# Tuning a nanobody against ribosomal protein bS20

The nanobody in this study covered a largely helical face of bS20, a small ribosomal subunit protein from Candidatus Uhrbacteria. On this face, small and hydrophobic side chains lie among lysines and arginines.

Target sequence: MPNLKNAKKALKQSVARASRNKIVEANIDSMRRQFRKLLEAGKHEDASKLVRDLGKTLDKAVTKNVLKLNTAARIKSRTAIRLAKSMVK

Starting nanobody: QVQLQESGGGLVQAGGSLRLSCAASGSTEIFDVMGWYRQAPGKLRELVAAIGSNGGTDYADSVKGRFTISRDNAKNTVYLQMNSLKAEDTAVYYCNAVNFKRRKASVYWGQGTQVTVSS

This is the structural model for those sequences.
Amino acid sequence: MPNLKNAKKALKQSVARASRNKIVEANIDSMRRQFRKLLEAGKHEDASKLVRDLGKTLDKAVTKNVLKLNTAARIKSRTAIRLAKSMVK
Amino acid sequence: QVQLQESGGGLVQAGGSLRLSCAASGSTEIFDVMGWYRQAPGKLRELVAAIGSNGGTDYADSVKGRFTISRDNAKNTVYLQMNSLKAEDTAVYYCNAVNFKRRKASVYWGQGTQVTVSS
Repeated sequence: MPNLKNAKKALKQSVARASRNKIVEANIDSMRRQFRKLLEAGKHEDASKLVRDLGKTLDKAVTKNVLKLNTAARIKSRTAIRLAKSMVK
Repeated sequence: QVQLQESGGGLVQAGGSLRLSCAASGSTEIFDVMGWYRQAPGKLRELVAAIGSNGGTDYADSVKGRFTISRDNAKNTVYLQMNSLKAEDTAVYYCNAVNFKRRKASVYWGQGTQVTVSS
């Protein structure tokens, strides 16, 4: 028979990791929504600061294995491209 | 002052390949994002490909599978390998570099290099 103590411990640890990951993902989603609002309002300097903060948050998420490297890089590229396009006349 | 210098453009037959290079000078900082845009006559400038300092990439749908962006952070240089070129790839290709490490974002553009694809 499988060891029920080991299975219960593994489940508890898996639930704890999922909860922490959801908090990190929610923060990233919130920052991305705020970035889009700042661009729509034409607040390019505030959007630039938010891109720096988002970049740091994404890097930490990769270090904590919440996001894969390519996913973080893709988000960085998309936000940078949107900001760069908003500055082009 | 930061300058971006493109090279590698030219005339090529359809199905052919070109490799674009863009070297940045006047800065020792690694740019957060480098990329390539293109503009065909009568059209808006469009993104072709972008790459972050950590190697993450993004491509326009029209070039996926045919173009590959890469960078050499030590040389402050970004590359675009363009394979299976089509007539619709004809455009001026512009290098772009973006830095967000300072209070204000810095966005730099090259002068552009012509790519012409003939049938």

Residues are numbered sequentially along each chain, without an antibody numbering scheme. At the start, the binder's CDR3 loop reached the target's Ser48, Val51, Arg52, Ala80 and Leu83, while CDR1, CDR2 and the framework met Arg78, Ala80, Ile81 and Val88.

All structures and changes in binding were computed, and none was measured. Each mutant was built on the working design, the best so far, and compared with it.

## Phe100→His and Arg102→Asp

Both mutations fell in CDR3, where Phe100 rested on the target's Val51, Ala80 and Leu83, and Arg102 formed a backbone hydrogen bond with its Arg52. The mutant ranked worse. The model could not place it reliably, so neither mutation could be singled out.

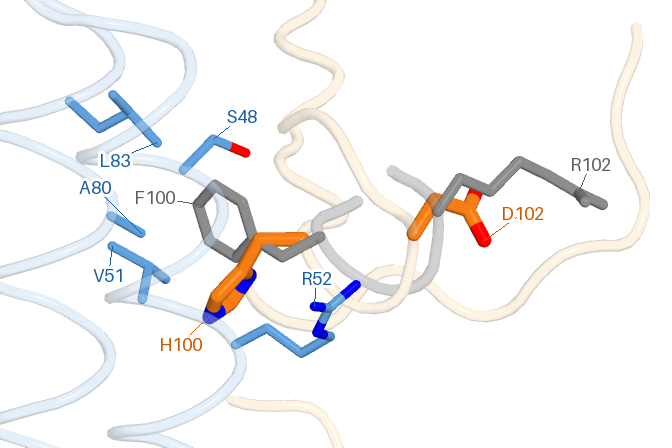
Phe100→His and Arg102→Asp, with old side chains in gray, new ones in orange, and target residues including Val51, Arg52 and Leu83 in blue. The close-ups each come from a single predicted structure, whose polar contacts are dashed; a bond that most other predictions lack is treated as absent in the text.

## Gly56→Tyr

Gly56 in CDR2 only grazed the target's Ala73 and Ser77. With tyrosine there, predicted affinity increased greatly, and this became the working design. The ring lay against the target's Arg74, Ser77 and Arg78, probably covering surface that glycine had left bare. Elsewhere, the binder's Val33 reached Ala84, Tyr37 reached Val88, and Asp58 formed a salt bridge with Lys85.

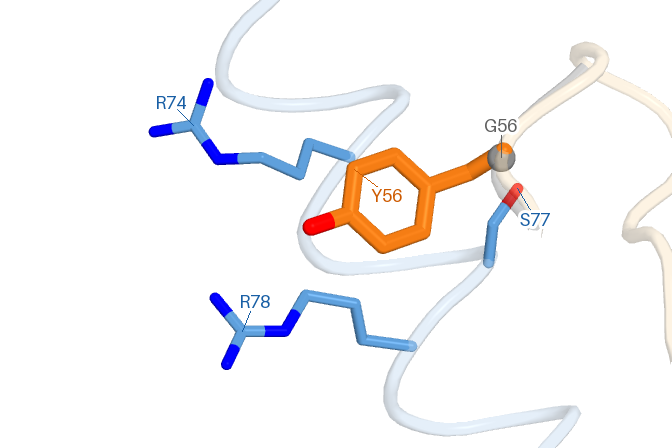
Gly56→Tyr beside the target's Arg74, Ser77 and Arg78, with the old binder overlaid on the new pose.

## Asp58→Ser

Asp58 in CDR2 touched the target's Ile81 and paired with its Lys85. The serine mutant ranked far lower. It kept the Ile81 contact, but the salt bridge vanished and the binder shifted, suggesting that the charge pair helped fix its position.

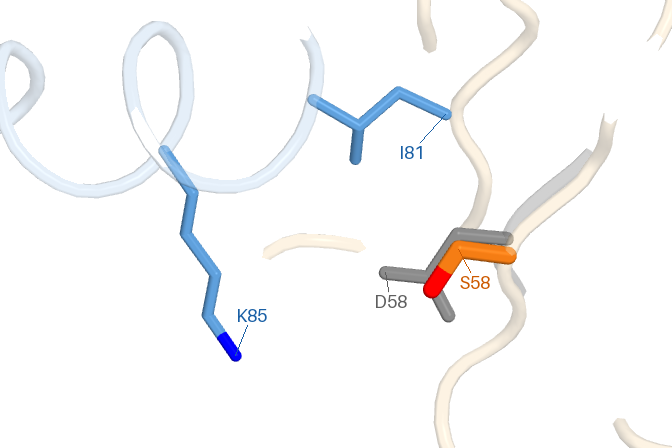
Asp58→Ser near the target's Ile81 and Lys85.

## Asn54→Leu

Asn54, also in CDR2, sat against the target's Ala73. Leucine made predicted affinity much lower. It still touched Ala73 and also reached the target's Lys76, so the contacts did not explain the drop.

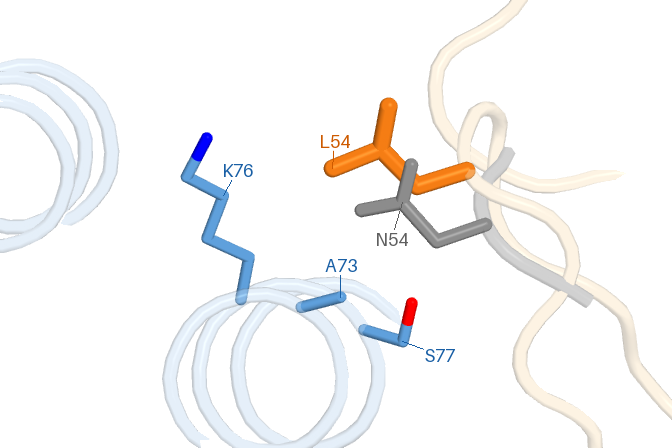
Asn54→Leu near the target's Ala73, Lys76 and Ser77.

## Arg102→Pro

This mutation altered the CDR3 residue that made a backbone hydrogen bond to the target's Arg52. By the model, the mutant was far less likely to bind, and no dependable pose emerged. Proline restricts the backbone and lacks an amide hydrogen, which may have clashed with the loop's shape in this design.

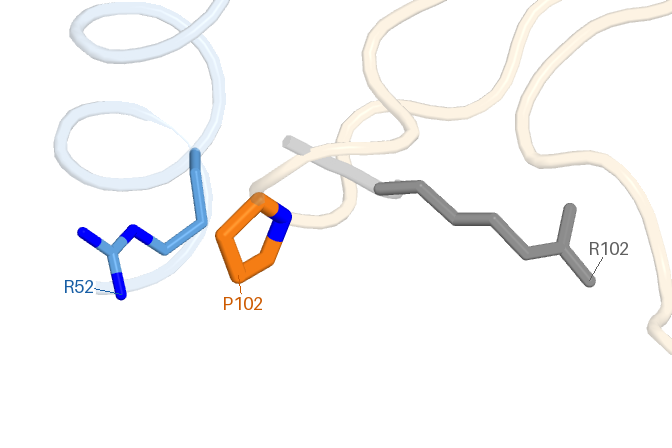
Arg102→Pro beside the target's Arg52.

## Phe100→Ile

The binder's Phe100 now contacted the target's Ala80, Leu83, Ala84 and Met87, with a backbone hydrogen bond to Arg52. Predicted affinity decreased sharply with isoleucine, which touched only Val51. The binder gained contacts with the target's Glu45, Ser48 and Val88, but Val33 and Val98 left Ala84, and Asp58 lost Lys85. In this setting, the smaller side chain apparently failed to hold the hydrophobic center together.

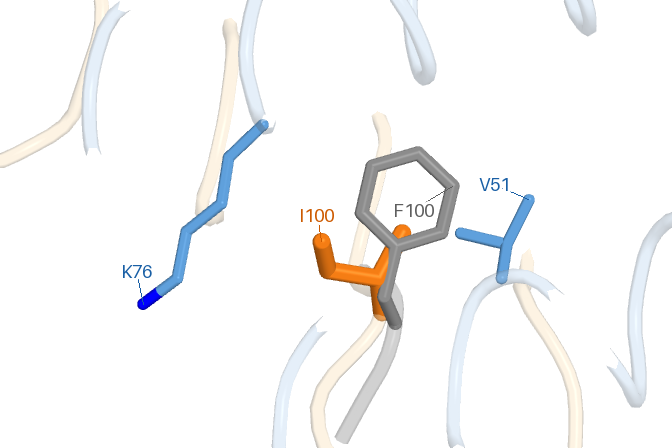
Phe100→Ile near the target's Val51 and Lys76, with the old binder overlaid on the new pose.

## Val33→Ser and Ala105→Phe

Val33 in CDR1 nestled against the target's Ala80, Ile81 and Ala84, while Ala105 in CDR3 met its Met87. The double mutant ranked far worse and had no trustworthy pose. Lost hydrophobic contact at 33, crowding at 105, or both could have been responsible.

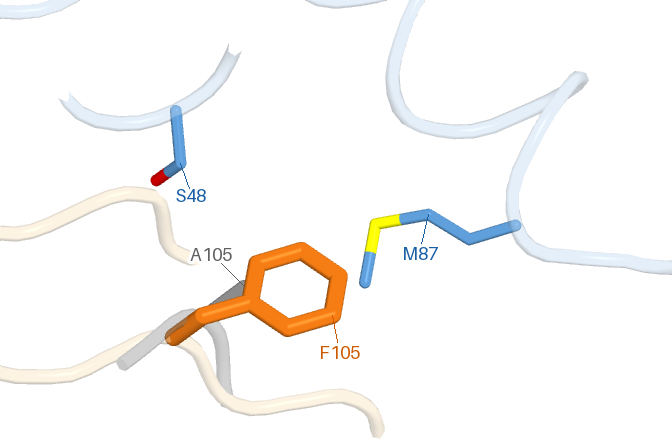
Ala105→Phe near the target's Ser48 and Met87, with the mutant overlaid on the earlier pose.

## Lys101→Gln

Lys101 in CDR3 only brushed the target's Arg52. Predicted affinity was lower with glutamine. The new residue stayed just as marginal, and the binder's Val107 gained contact with the target's Met87, leaving no evident cause for the decline.

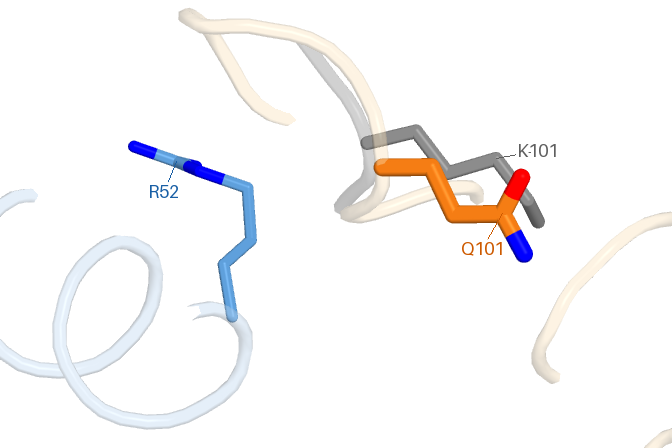
Lys101→Gln beside the target's Arg52.

## Asn54→Leu and Arg103→Asp

The binder's Asn54 touched the target's Ala73, and its Arg103 lay just within reach of Arg52. This pair of mutations ranked much lower. Both new residues kept those contacts, but the binder's Phe100 lost the target's Met87. Leu54 had already fared badly alone, so the aspartate's share was unclear.

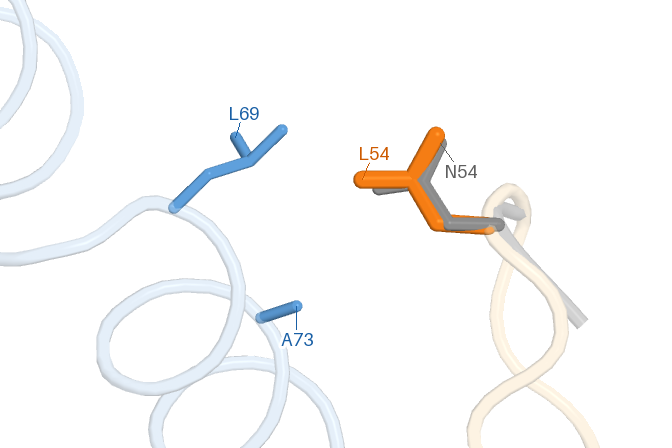
Asn54→Leu near the target's Leu69 and Ala73, with the old binder overlaid on the new pose.

## Phe31→Ile, Asn54→Leu and Phe100→Ile

Phe31 in CDR1 had no lasting target contact, Asn54 met the target's Ala73, and Phe100 covered the patch around its Leu83. Predicted affinity increased, and all three mutations entered the working design.

Ile31 still made no stable contact, and Leu54 stayed on Ala73. Ile100 fitted against the target's Ser48, Val51, Ala80 and Leu83, keeping the backbone bond to Arg52. The binder's Asp32 gained a salt bridge to Arg52, and Lys101 a backbone hydrogen bond to Ser48. Tyr56 traded the target's Arg78 for Ala73, while Ala50 lost Ile81 and Arg102 lost its bond to Arg52.

Leu54 and Ile100 had each ranked far worse alone. Perhaps the combination let the loops settle differently, but no single mutation could take the credit.

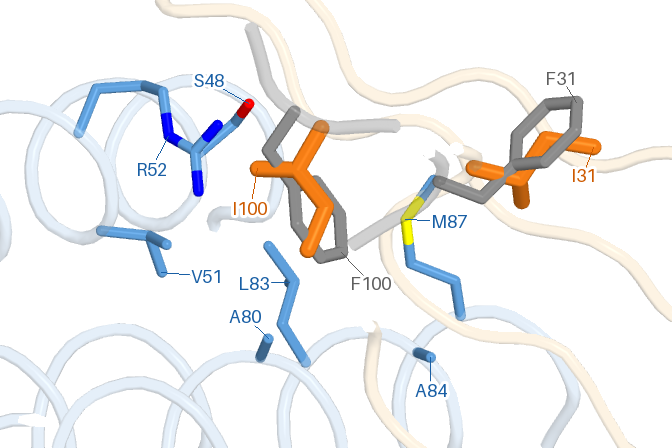
Phe100→Ile and Phe31→Ile, with target residues including Ser48, Val51, Arg52, Ala80 and Leu83.

## Tyr56→Ile, Asn96→Gln and Ile100→Val

The binder's Tyr56 covered the target's Ala73, Arg74 and Ser77, Asn96 skimmed Val88, and Ile100 occupied the patch around Val51 and Leu83. The mutant's predicted affinity was far lower. Gln96 hydrogen-bonded to the target's Ala84 backbone, but Ile56 touched only Ser77 and Arg78, and Val100 only Val51. The binder's Asp32 and Lys101 also lost their bonds. Shrinking two well-seated side chains probably cost more than the new bond returned.

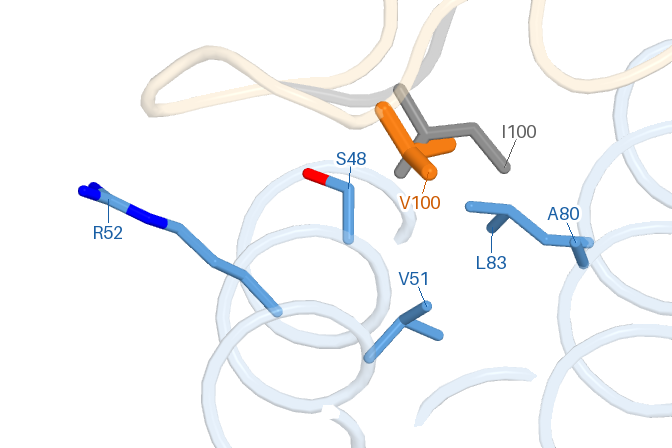
Ile100→Val among the target's Ser48, Val51, Arg52, Ala80 and Leu83.

## Lys104→Gly

Lys104 in CDR3 had only slight contact with the target's Ser48. Glycine made the nanobody much less likely to bind, by the model. It formed a backbone hydrogen bond to Ser48, but the binder's Arg102 lost its packing against the target's Lys49 and its salt bridge to Asp53. Glycine's flexibility may have unsettled the loop.

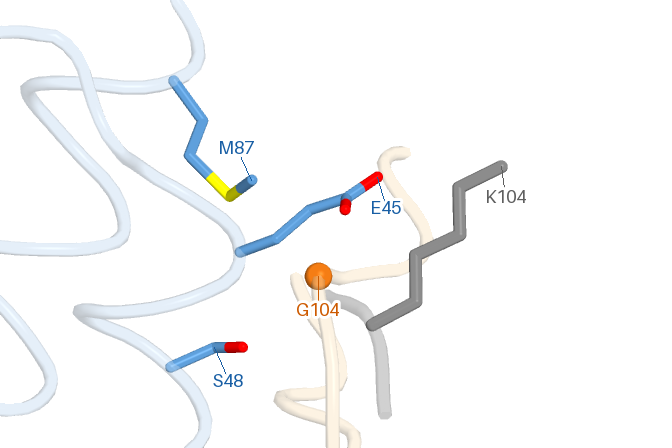
Lys104→Gly near the target's Glu45, Ser48 and Met87.

## Tyr56→Glu and Arg102→Tyr

The binder's Tyr56 spanned the target's Ala73, Arg74 and Ser77. Its Arg102 lay along the target's Lys49 and Arg52 and paired with Asp53, though near the like charges of Lys49 and Lys56. Together the mutations ranked far worse. Glu56 kept only Ser77, and Tyr102 met the target's Lys56 and Asp59. The whole binder shifted, making some new contacts but losing Asp32's salt bridge and the grip of Val33 and Val98 on Ala84. Changing both ends of the interface may have let it slide.

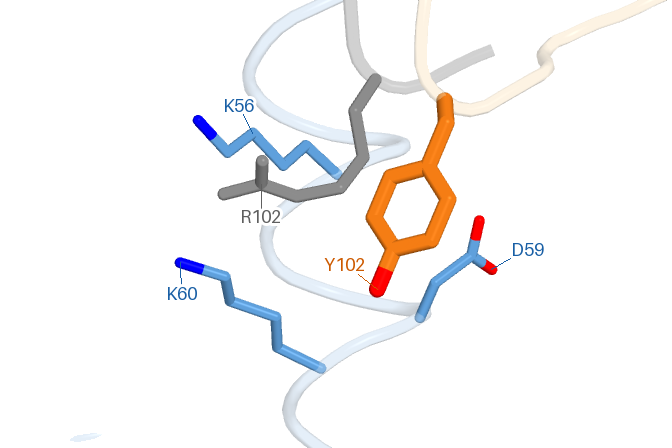
Arg102→Tyr near the target's Lys56, Asp59 and Lys60, with the old binder overlaid on the new pose.

## Asp32→Val, Val33→Glu and Arg102→His

The binder's Asp32 and Arg102 formed salt bridges with the target's Arg52 and Asp53, respectively, and Val33 sat on Ala80, Ile81 and Ala84. Predicted affinity decreased steeply, and the model found no convincing placement. Removing both bridges while putting a charge on a hydrophobic patch offered several plausible, inseparable causes.

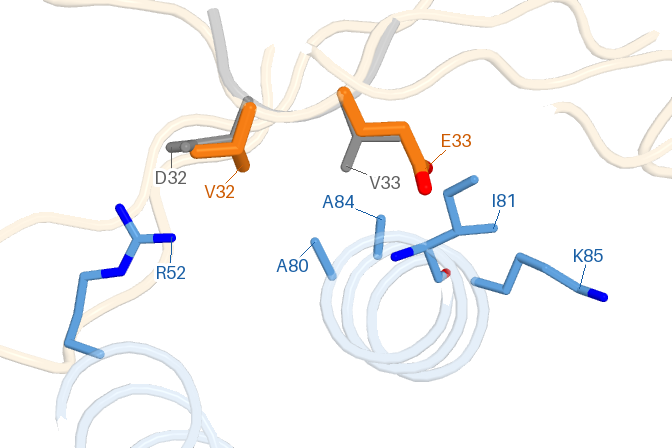
Val33→Glu and Asp32→Val near the target's Arg52, Ala80, Ile81 and Ala84, with the mutant overlaid on the earlier pose.

## Tyr56→Ser and Lys101→Leu

The binder's Tyr56 lay over the target's Ala73, Arg74 and Ser77, and Lys101 made a backbone hydrogen bond to Ser48. This mutant ranked much worse. Both new residues made only glancing contacts. The binder's Arg103 gained a backbone bond to the target's Arg52, but Asp32 lost its salt bridge and Ile100 left Ser48. Serine was probably too small to replace the ring, though Leu101 may have contributed.

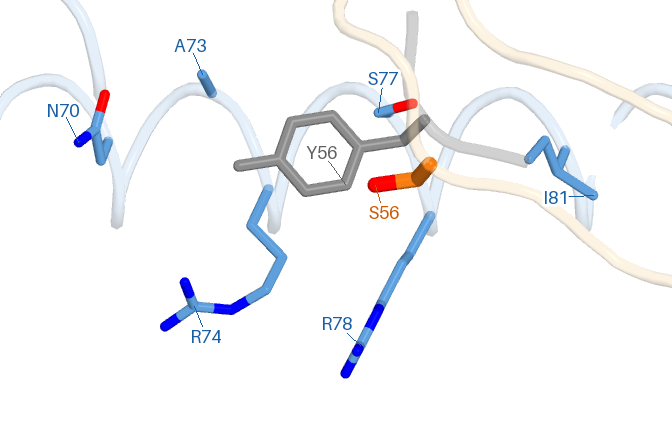
Tyr56→Ser near the target's Ala73, Arg74, Ser77, Arg78 and Ile81.

## Gly52→Asp

The binder's Gly52, in CDR2, scarcely reached the target's Ile81. Aspartate gave a lower predicted affinity. It hydrogen-bonded to the target's Ser77 and pressed against Ser77 and Ile81, but the binder's Asp32 lost its salt bridge, and Ile100 left Ser48 and Val51. Accommodating the carboxylate may have disturbed these other contacts.

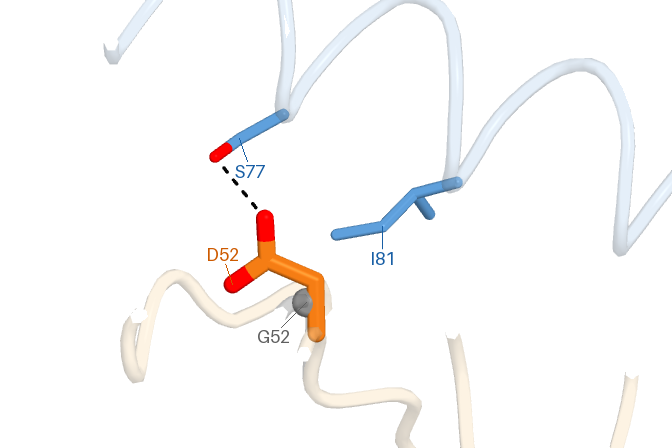
Gly52→Asp beside the target's Ser77 and Ile81.

## Gly52→Ser and Val107→Gln

The binder's Gly52 was again the residue grazing the target's Ile81, while Val107 in CDR3 rested on Met87. The mutant ranked higher and became the working design. Ser52 made the same contacts as aspartate had, without the accompanying losses, perhaps because it is smaller and neutral. Gln107 stayed on Met87 and added a hydrogen bond to its backbone. Either mutation, or both, could have produced the gain.

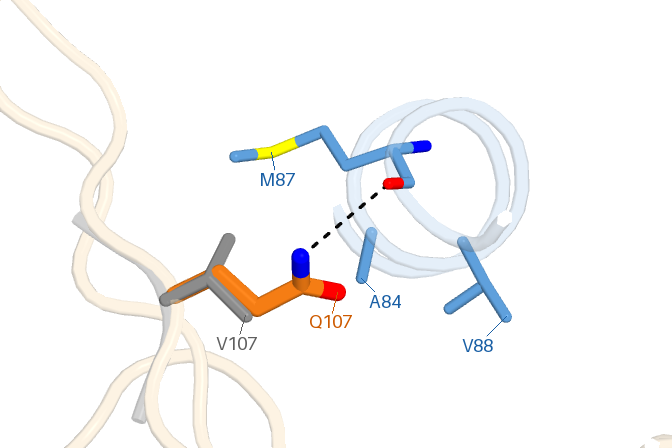
Val107→Gln near the target's Ala84, Met87 and Val88.

## Arg102→Pro, alongside Ser52 and Gln107

The binder's Arg102 now shared a backbone hydrogen bond with the target's Lys49, lay against Lys49 and Arg52, and paired with Asp53. With proline, predicted affinity was essentially unchanged, and the working design kept its arginine. Pro102 touched only Arg52, but the binder's Arg103 gained contact with Lys49 and a backbone bond to Ser48. That compensation, and removing a positive charge near the target's Lys49 and Lys56, may explain why a previously damaging mutation was now tolerated.

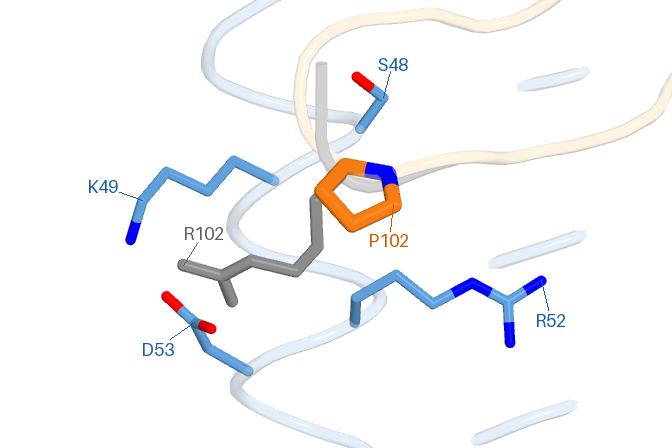
Arg102→Pro near the target's Ser48, Lys49, Arg52 and Asp53.

## What the predictions favor against bS20

The best design carried Phe31→Ile, Gly52→Ser, Asn54→Leu, Gly56→Tyr, Phe100→Ile and Val107→Gln. It ranked far above the starting nanobody, and its interface was modelled with confidence.

Final nanobody: QVQLQESGGGLVQAGGSLRLSCAASGSTEIIDVMGWYRQAPGKLRELVAAISSLGYTDYADSVKGRFTISRDNAKNTVYLQMNSLKAEDTAVYYCNAVNIKRRKASQYWGQGTQVTVSS

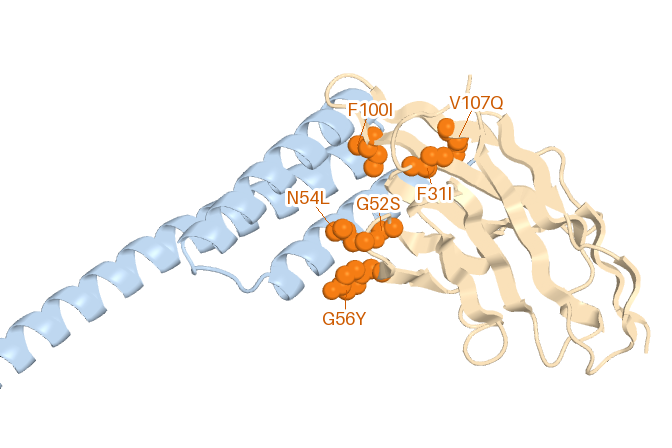
The final complex, with the target in pale blue, the binder in pale orange and the mutated side chains as orange spheres.

The predictions favored a hydrophobic center, with the binder's Val33, Val98 and Ile100 covering the target's Val51, Ala80, Ile81, Leu83 and Ala84. Isoleucine at 100 and leucine at 54 were favored only together with Ile31. Framework residues Tyr37 and Trp109 extended the cover to the target's Val88.

In CDR2, the clearest preference was a large aromatic side chain at 56, over the target's Ala73, Arg74 and Ser77. Acidic residues at binder positions 32 and 58 suited the target's Arg52 and Lys85. A small, neutral hydrogen-bonding residue at binder position 52 and glutamine at 107 were favored as a pair, engaging the target's Ser77 and Met87.

The results argued against removing the binder's Asp58, placing aspartate at 52 or glycine at 104, or replacing Lys101. Mutants with a smaller residue in place of Tyr56, or a polar one at 33, also ranked poorly, though always with other mutations present. Proline at 102 was tolerated in only one setting, so on this surface a side chain is best judged together with the rest of the interface.